The starting design is a nanobody directed at Migration and invasion enhancer 1 from Nematocera, and it has no reliably modelled position on that target. All structures and outcomes described here are computed predictions, untested by experiment. Residues are numbered sequentially along each chain, not by an antibody scheme.

Target: MSQREELNQKPHVDIEYCNVCNSKPQCLELAGLIREQIPEAEVVCRTGRRGSFEVQINDTLVHSKLSSLAFPRYEEVVQNVRNARDGLPVNKVTEQPITDCVVQ

Starting design: QVQLVESGGALVQPGGSLRLSCAASGFSISTYGMRWYRQAPGKEREWVAGIFAFGGEISYEDSVKGRFTISRDDARNTVYLQMNSLKPEDTAVYYCAAVKYEEESNYKPKQYWGQGTQVTVSS

This is the structural model for those sequences.
């Protein structure tokens, strides 16, 4: 693979989020970041299961909050969307570190 | 009247530290995602660090991870960027931005920007 323009694709990003958890603003923030950096990407935020924040790129699941109990690292999601645009593999993203005092 | 004002930019030696401040007036930062960007001469503006509006999650650009720390003090309506172990490649104008996404259909955020503060790292 030598020419990225020949493999360029329009990434489809689907983000399932938990409305009861008030995660829509998180989804809108991530979607906004993706669209700013990859304007050709199609990004959809949709409500779903309780506790969810599930990111799929071209039907490949790259992050699951239901599994990891953490939000994804936004930079890695954006890089995966860029990879999908360029015809490169997408990979599971790493979770955000739990650095705040959520539970005492 | 809405305003973001950065301060704390200076000339420092490699390995030094600086703390940037971004004071907001005319609105509360508590419902906004707060971000730091930087722009070096001849380069595109790049994202450096952010605290998201909801959930308070923090994220950093890879080249500053472990050296820079973003924090917010909603009671003082101020965001900070602590910059340690500074390198010549950190030389840039640093901008604070407040960002809020309210409408899914067009992804046009409500944004406020500061004027920027110059950070220069040289021996």
């Amino acid at each position: 693979m030598s020419q990225r323009e020949e493999l360029n694709q329009k990434p489809h990003v689907d983000i399932e989020y938990c409305n009861v958890c008030n995660s829509k603003p998180q989804c809108l923030e991530l979607a906004g970041l993706i669209r700013e950096q990859i304007p050709e990407a199609e990004v959809v935020c949709r409500t779903g299961r309780r506790g969810s924040f599930e990111v799929q790129i071209n039907d490949t699941l790259v992050h699951s909050k239901l599994s990891s109990l953490a939000f994804p690292r936004y930079e890695e999601v954006v890089q995966n969307v860029r990879n999908a645009r360029d015809g490169l593999p997408v990979n599971k993203v790493t979770e955000q570190p739990i650095t705040d005092c959520v539970v005492q | 009247q809405v305003q973001l004002v950065e301060s704390g930019g200076a000339l420092v030696q490699p390995g030094g530290s600086l703390r940037l401040s971004c004071a907001a007036s005319g609105f509360s930062i508590s419902t906004y995602g707060m971000r730091w960007y930087r722009q070096a001469p001849g380069k595109e503006r790049e994202w450096v660090a952010g605290i998201f509006a909801f959930g308070g999650e923090i994220s950093y650009e890879d080249s500053v991870k472990g050296r820079f720390t973003i924090s917010r003090d909603d009671a003082r309506n101020t965001v900070y960027l602590q910059m340690n172990s500074l390198k010549p490649e950190d030389t840039a104008v640093y901008y604070c931005a407040a960002v809020k996404y309210e409408e899914e259909s067009n992804y046009k955020p409500k944004q406020y920007w500061g004027q920027g503060t110059q950070v220069t790292v040289s021996s």

Each trial alters the template, the best design so far, and is judged against it.

In trial 1, Y101→F is predicted to strengthen binding greatly. The binder now takes a defined position, with F101 in CDR3 resting against L28, E29 and G32 on a target helix. Only a hydroxyl is removed, which suggests that this polar group is hard to accommodate there. The variant becomes the template.

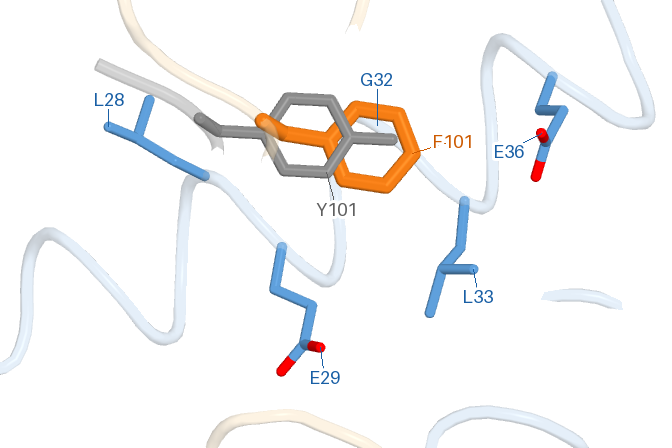
Y101→F beside target L28, E29 and G32, with the old side chain gray, the new one orange and target residues blue. Here and below, any dashes link polar atoms that lie close in one sampled model; only those that persist from model to model count as bonds in the text.

Trial 2, Y107→F, is predicted to be harmless but brings no gain. In CDR3, Y107 touches target R35, while phenylalanine also reaches target L28 and A31. Binder F101, however, loses target E29, perhaps offsetting the wider contact. The template stays.

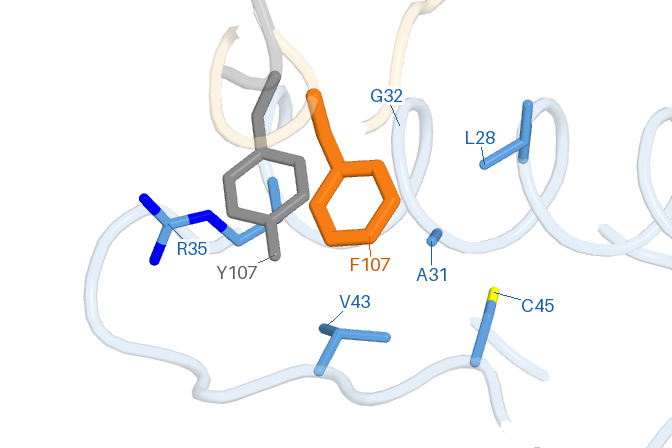
Y107→F beside target L28, A31 and R35.

With E57→Y + F101→Y, trial 3 is predicted to bind more weakly. Its placement becomes uncertain, so no new contacts can be read. Restoring the starting tyrosine at 101 is a plausible cause, although the CDR2 substitution at 57 may contribute. Neither is kept.

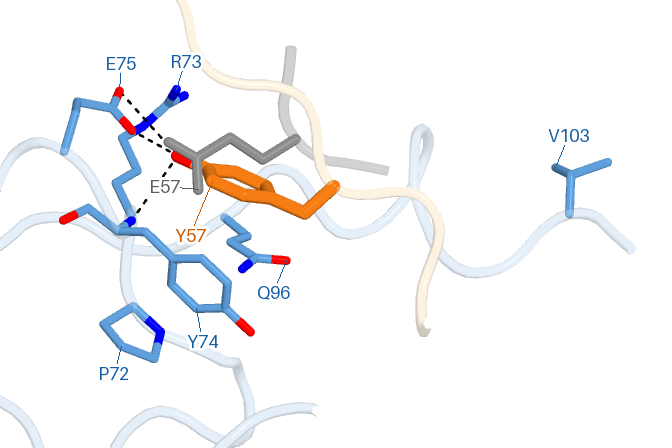
E57→Y near target R73, Y74 and E75.

Trial 4 combines Y107→F + Q111→Y, and the modelled interface improves. F107 lies across target L28, A31, R35, V43 and C45, a largely nonpolar patch. Q111 had no stable partner, whereas Y111 hydrogen-bonds to target E36. Since F107 alone made little difference, the gain appears to come from Y111, at least alongside F107. Both enter the template.

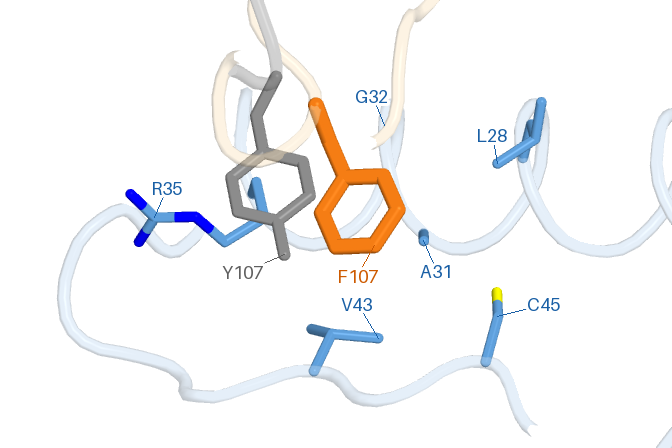
Y107→F with target L28, A31, R35, V43 and C45.

In trial 5, G55→T + E57→Q is predicted to be very harmful. G55 only grazed target Q96, while T55 meets target F71 and Y74. Q57 removes a negative charge near target E75 and bonds to the backbone of target P72 and Y74, rather than Y74 and E75. Target E75 also loses binder F52 but gains a hydrogen bond from binder S59. These contacts do not explain so large a setback. The pair is dropped.

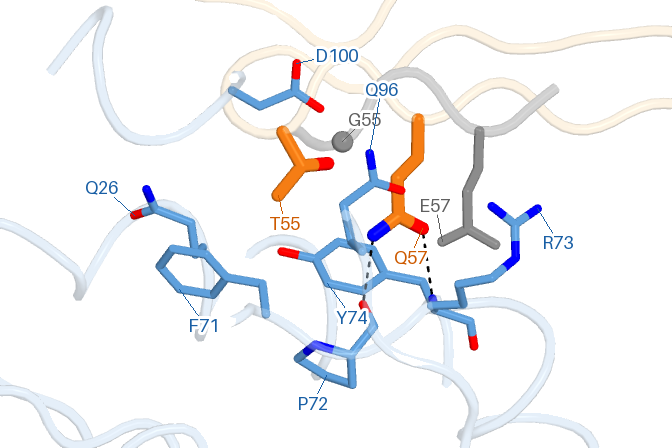
G55→T + E57→Q near target F71, P72, R73 and Y74.

The variant in trial 6, G33→I + G55→T, is predicted to bind more tightly. In CDR1, isoleucine presses against target E29, which glycine scarcely reached, and T55 again meets target F71 and Y74. Both side chains plausibly fill space that glycine left empty, though this trial cannot divide the credit. Both are carried forward.

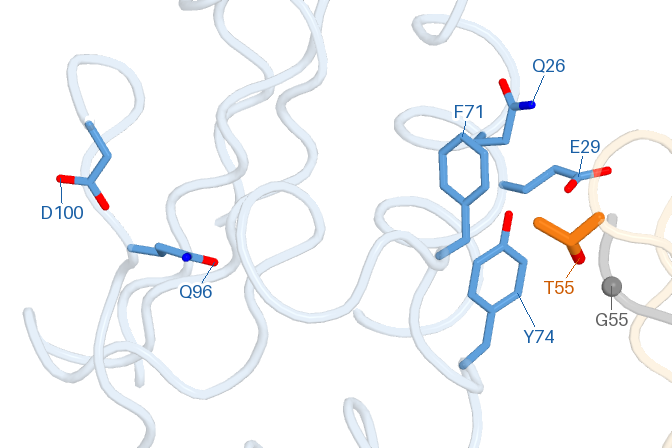
G55→T beside target F71 and Y74.

Trial 7 introduces F52→H + T55→N, and the modelled interface deteriorates sharply. F52 spanned target E29, L33 and Y74, but histidine retains only L33. N55 keeps target Y74 and loses F71. These more polar CDR2 residues probably cover the hydrophobic surface less well, and neither is adopted.

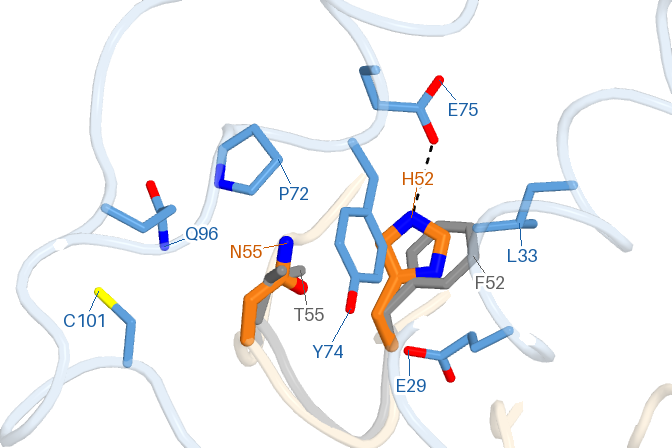
F52→H + T55→N near target E29, L33 and Y74, with the old binder overlaid on the new pose.

F52→R, in trial 8, is predicted to weaken binding greatly. Arginine still touches target L33 and Y74, but not E29. Its neighbours suffer too: binder F54 loses its packing and backbone hydrogen bond with target E29, and T55 loses target F71. The phenyl ring at 52 seems to help seat the whole loop, and it stays.

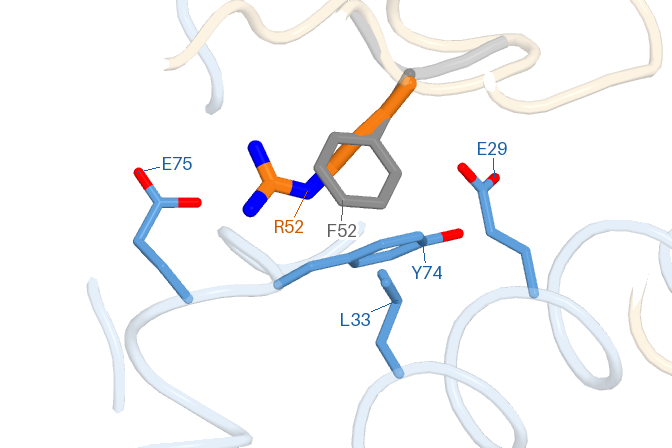
F52→R near target E29, L33 and Y74, with the old binder overlaid on the new pose.

Trial 9 makes E57→Q alone, which is predicted to be helpful. In this template, E57 forms a salt bridge with target R73 but sits near the negative target E75. Glutamine gives up the bridge, avoids the repulsion and hydrogen-bonds to the backbone of target P72 and Y74. Its amide can donate as well as accept hydrogen bonds, which may suit exposed backbone.

This variant becomes the template. It differs from that of trial 5 only by I33, so the isoleucine is predicted to matter greatly when T55 and Q57 are present.

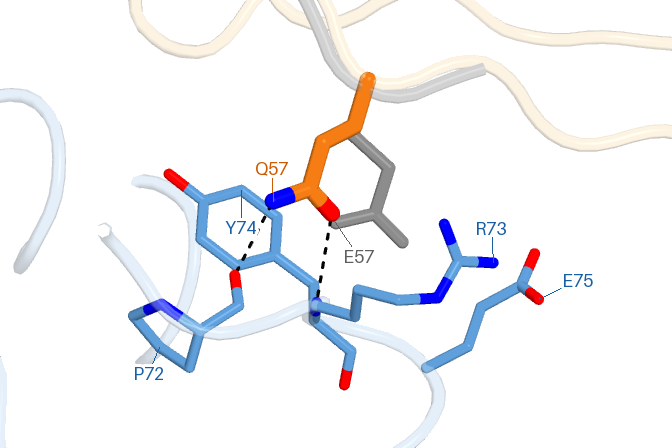
E57→Q beside target P72, R73, Y74 and E75.

In trial 10, the binder's R35→Q is predicted to be very harmful. This CDR1 arginine forms a salt bridge with target E36, whereas the shorter, neutral glutamine finds no lasting contact. The lost charge pair is the likely cause, and arginine is retained.

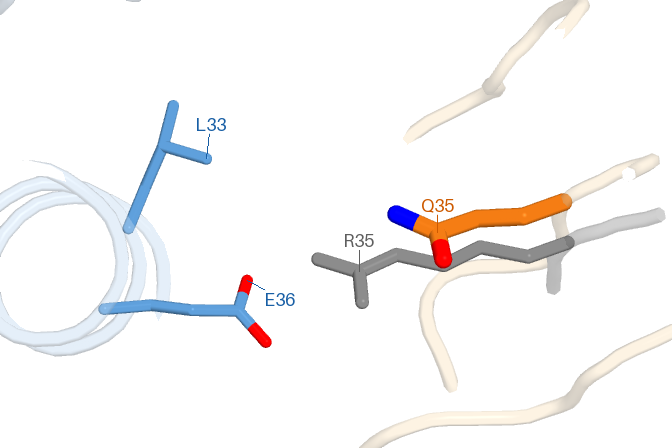
Binder R35→Q near target L33 and E36.

F54→Y leaves predicted binding about the same in trial 11. Either ring lies against target P25, Q26 and E29, and the backbone hydrogen bond to E29 persists. The added hydroxyl gains no evident partner, and the template keeps F54.

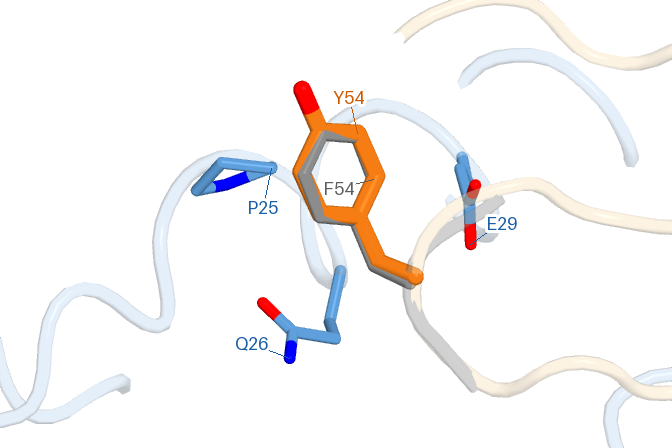
F54→Y beside target P25, Q26 and E29.

Trial 12 pairs F54→M + S59→Y and is predicted to weaken binding. Methionine preserves the contacts of F54, and Y59 leans on target E75, which serine only brushed. The contacts give no clear explanation; either the loss of a rigid ring at 54 or the bulk at 59 could be responsible. Both are discarded.

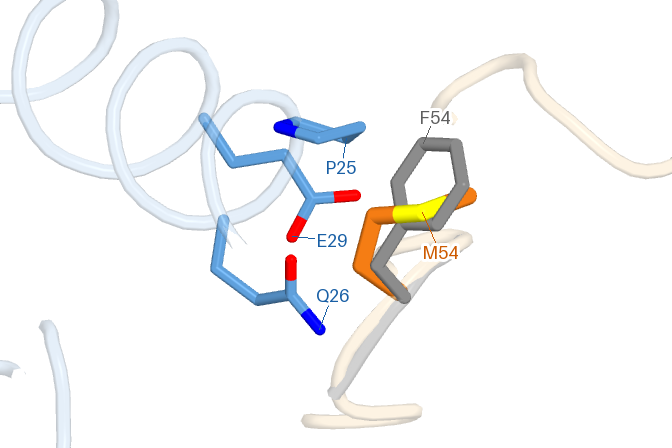
F54→M beside target P25, Q26 and E29.

With T55→D in trial 13, the modelled interface deteriorates. Aspartate still contacts target F71 and Y74 and adds a hydrogen bond to Y74, while binder F107 loses target L28. Stripping water from a charge beside aromatic rings may cost more than the new bond returns. T55 remains.

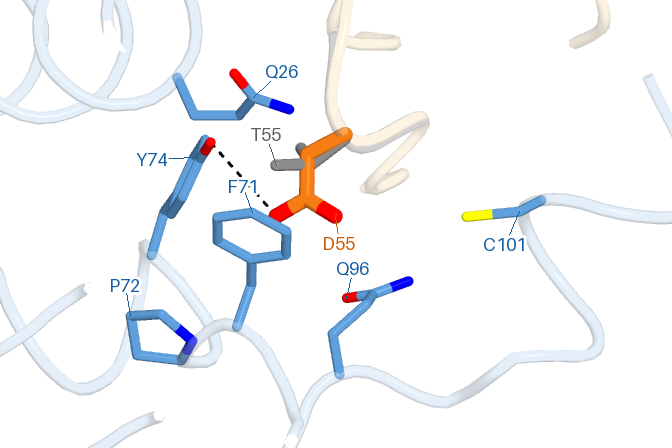
T55→D near target F71 and Y74, with the old binder overlaid on the new pose.

The variant in trial 14, T55→E + Q57→E, is predicted to bind far more weakly. E55 hydrogen-bonds to target Q26 but leaves Y74. E57 loses the backbone bond to target P72 and again places a negative charge near target E75. Extra acidity probably suits this region poorly, and the template is unchanged.

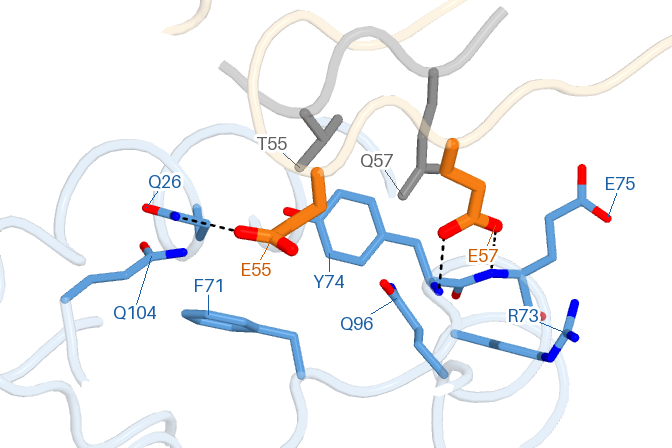
T55→E + Q57→E near target Q26, F71, Y74 and E75.

In trial 15, F107→T is predicted to be harmful. Phenylalanine covered target L28, A31, R35 and V43, but threonine, apparently too short, holds none of them. Binder F101 regains target E29 without making up the difference, so F107 is kept.

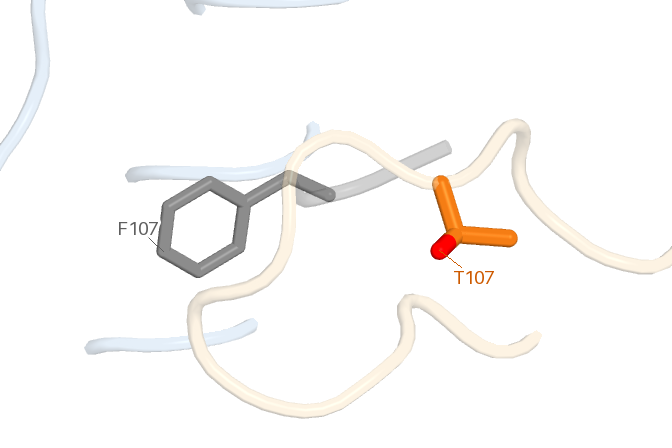
F107→T, with the old binder overlaid on the new pose and no target residue near enough to draw.

Trial 16 makes R35→V + T55→V in the binder, and the modelled interface deteriorates greatly. V35 cannot form the salt bridge with target E36, while V55 keeps target F71 and Y74 and adds Q26. Trial 10 points to the missing bridge as the main cause, though V55 is not tested alone. Neither is carried forward.

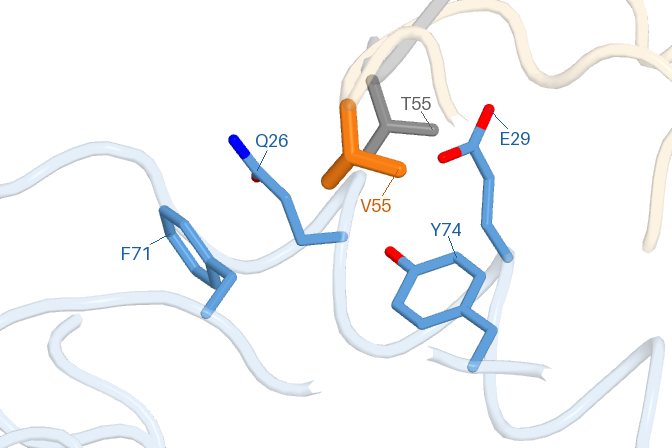
T55→V beside target Q26, F71 and Y74.

T55→E alone, in trial 17, is predicted to weaken binding. Glutamate trades target Y74 for a hydrogen bond to target Q26, and binder Q57 loses target R73. As with aspartate, a new bond seems not to repay the cost of a charge here. The loss is smaller than in trial 14, consistent with a separate penalty for E57. The template stands.

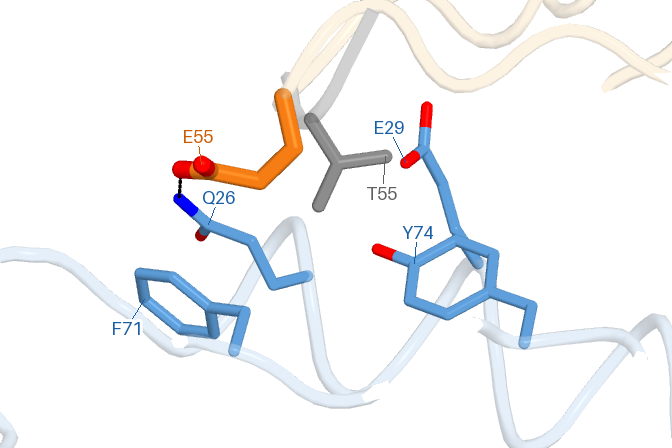
T55→E beside target Q26, F71 and Y74.

The best design of the series is that of trial 9, carrying G33→I + G55→T + E57→Q + Y101→F + Y107→F + Q111→Y. Its interface is modelled with confidence, and it is predicted to bind far more tightly than the start.

Final design: QVQLVESGGALVQPGGSLRLSCAASGFSISTYIMRWYRQAPGKEREWVAGIFAFTGQISYEDSVKGRFTISRDDARNTVYLQMNSLKPEDTAVYYCAAVKFEEESNFKPKYYWGQGTQVTVSS

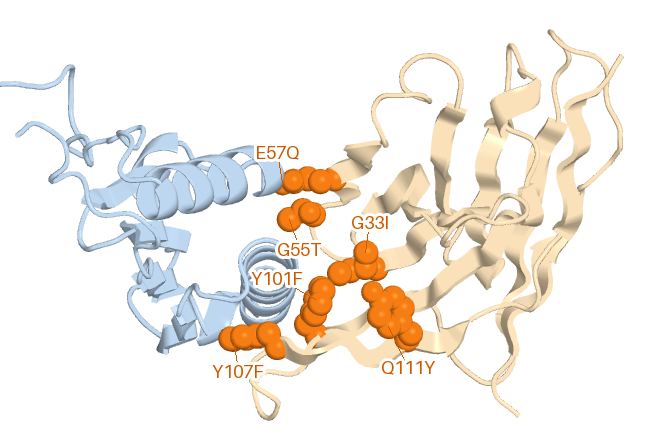
The final complex, with the target pale blue, the binder pale orange and side chains that differ from the start as orange spheres.

Against this target, the predictions favor nonpolar cover along the helix from K24 to E36, with partners for its charged residues. On the binder, that means isoleucine at 33, phenylalanine at 52 and 101, and an aromatic ring at 54 and 107. Binder R35 and Y111 engage target E36, binder E103 pairs with target K24, and the backbone of binder A53 and F54 bonds to target E29. Facing target F71 to E75, neutral residues are favored: threonine at 55 against the rings and glutamine at 57 for the backbone.

The predictions argue against acids at 55 or 57, arginine at 52, tyrosine at 101, a short side chain at 107 and loss of the binder's arginine at 35. They also favor judging each substitution in context, since added contacts alone do not ensure a better modelled interface.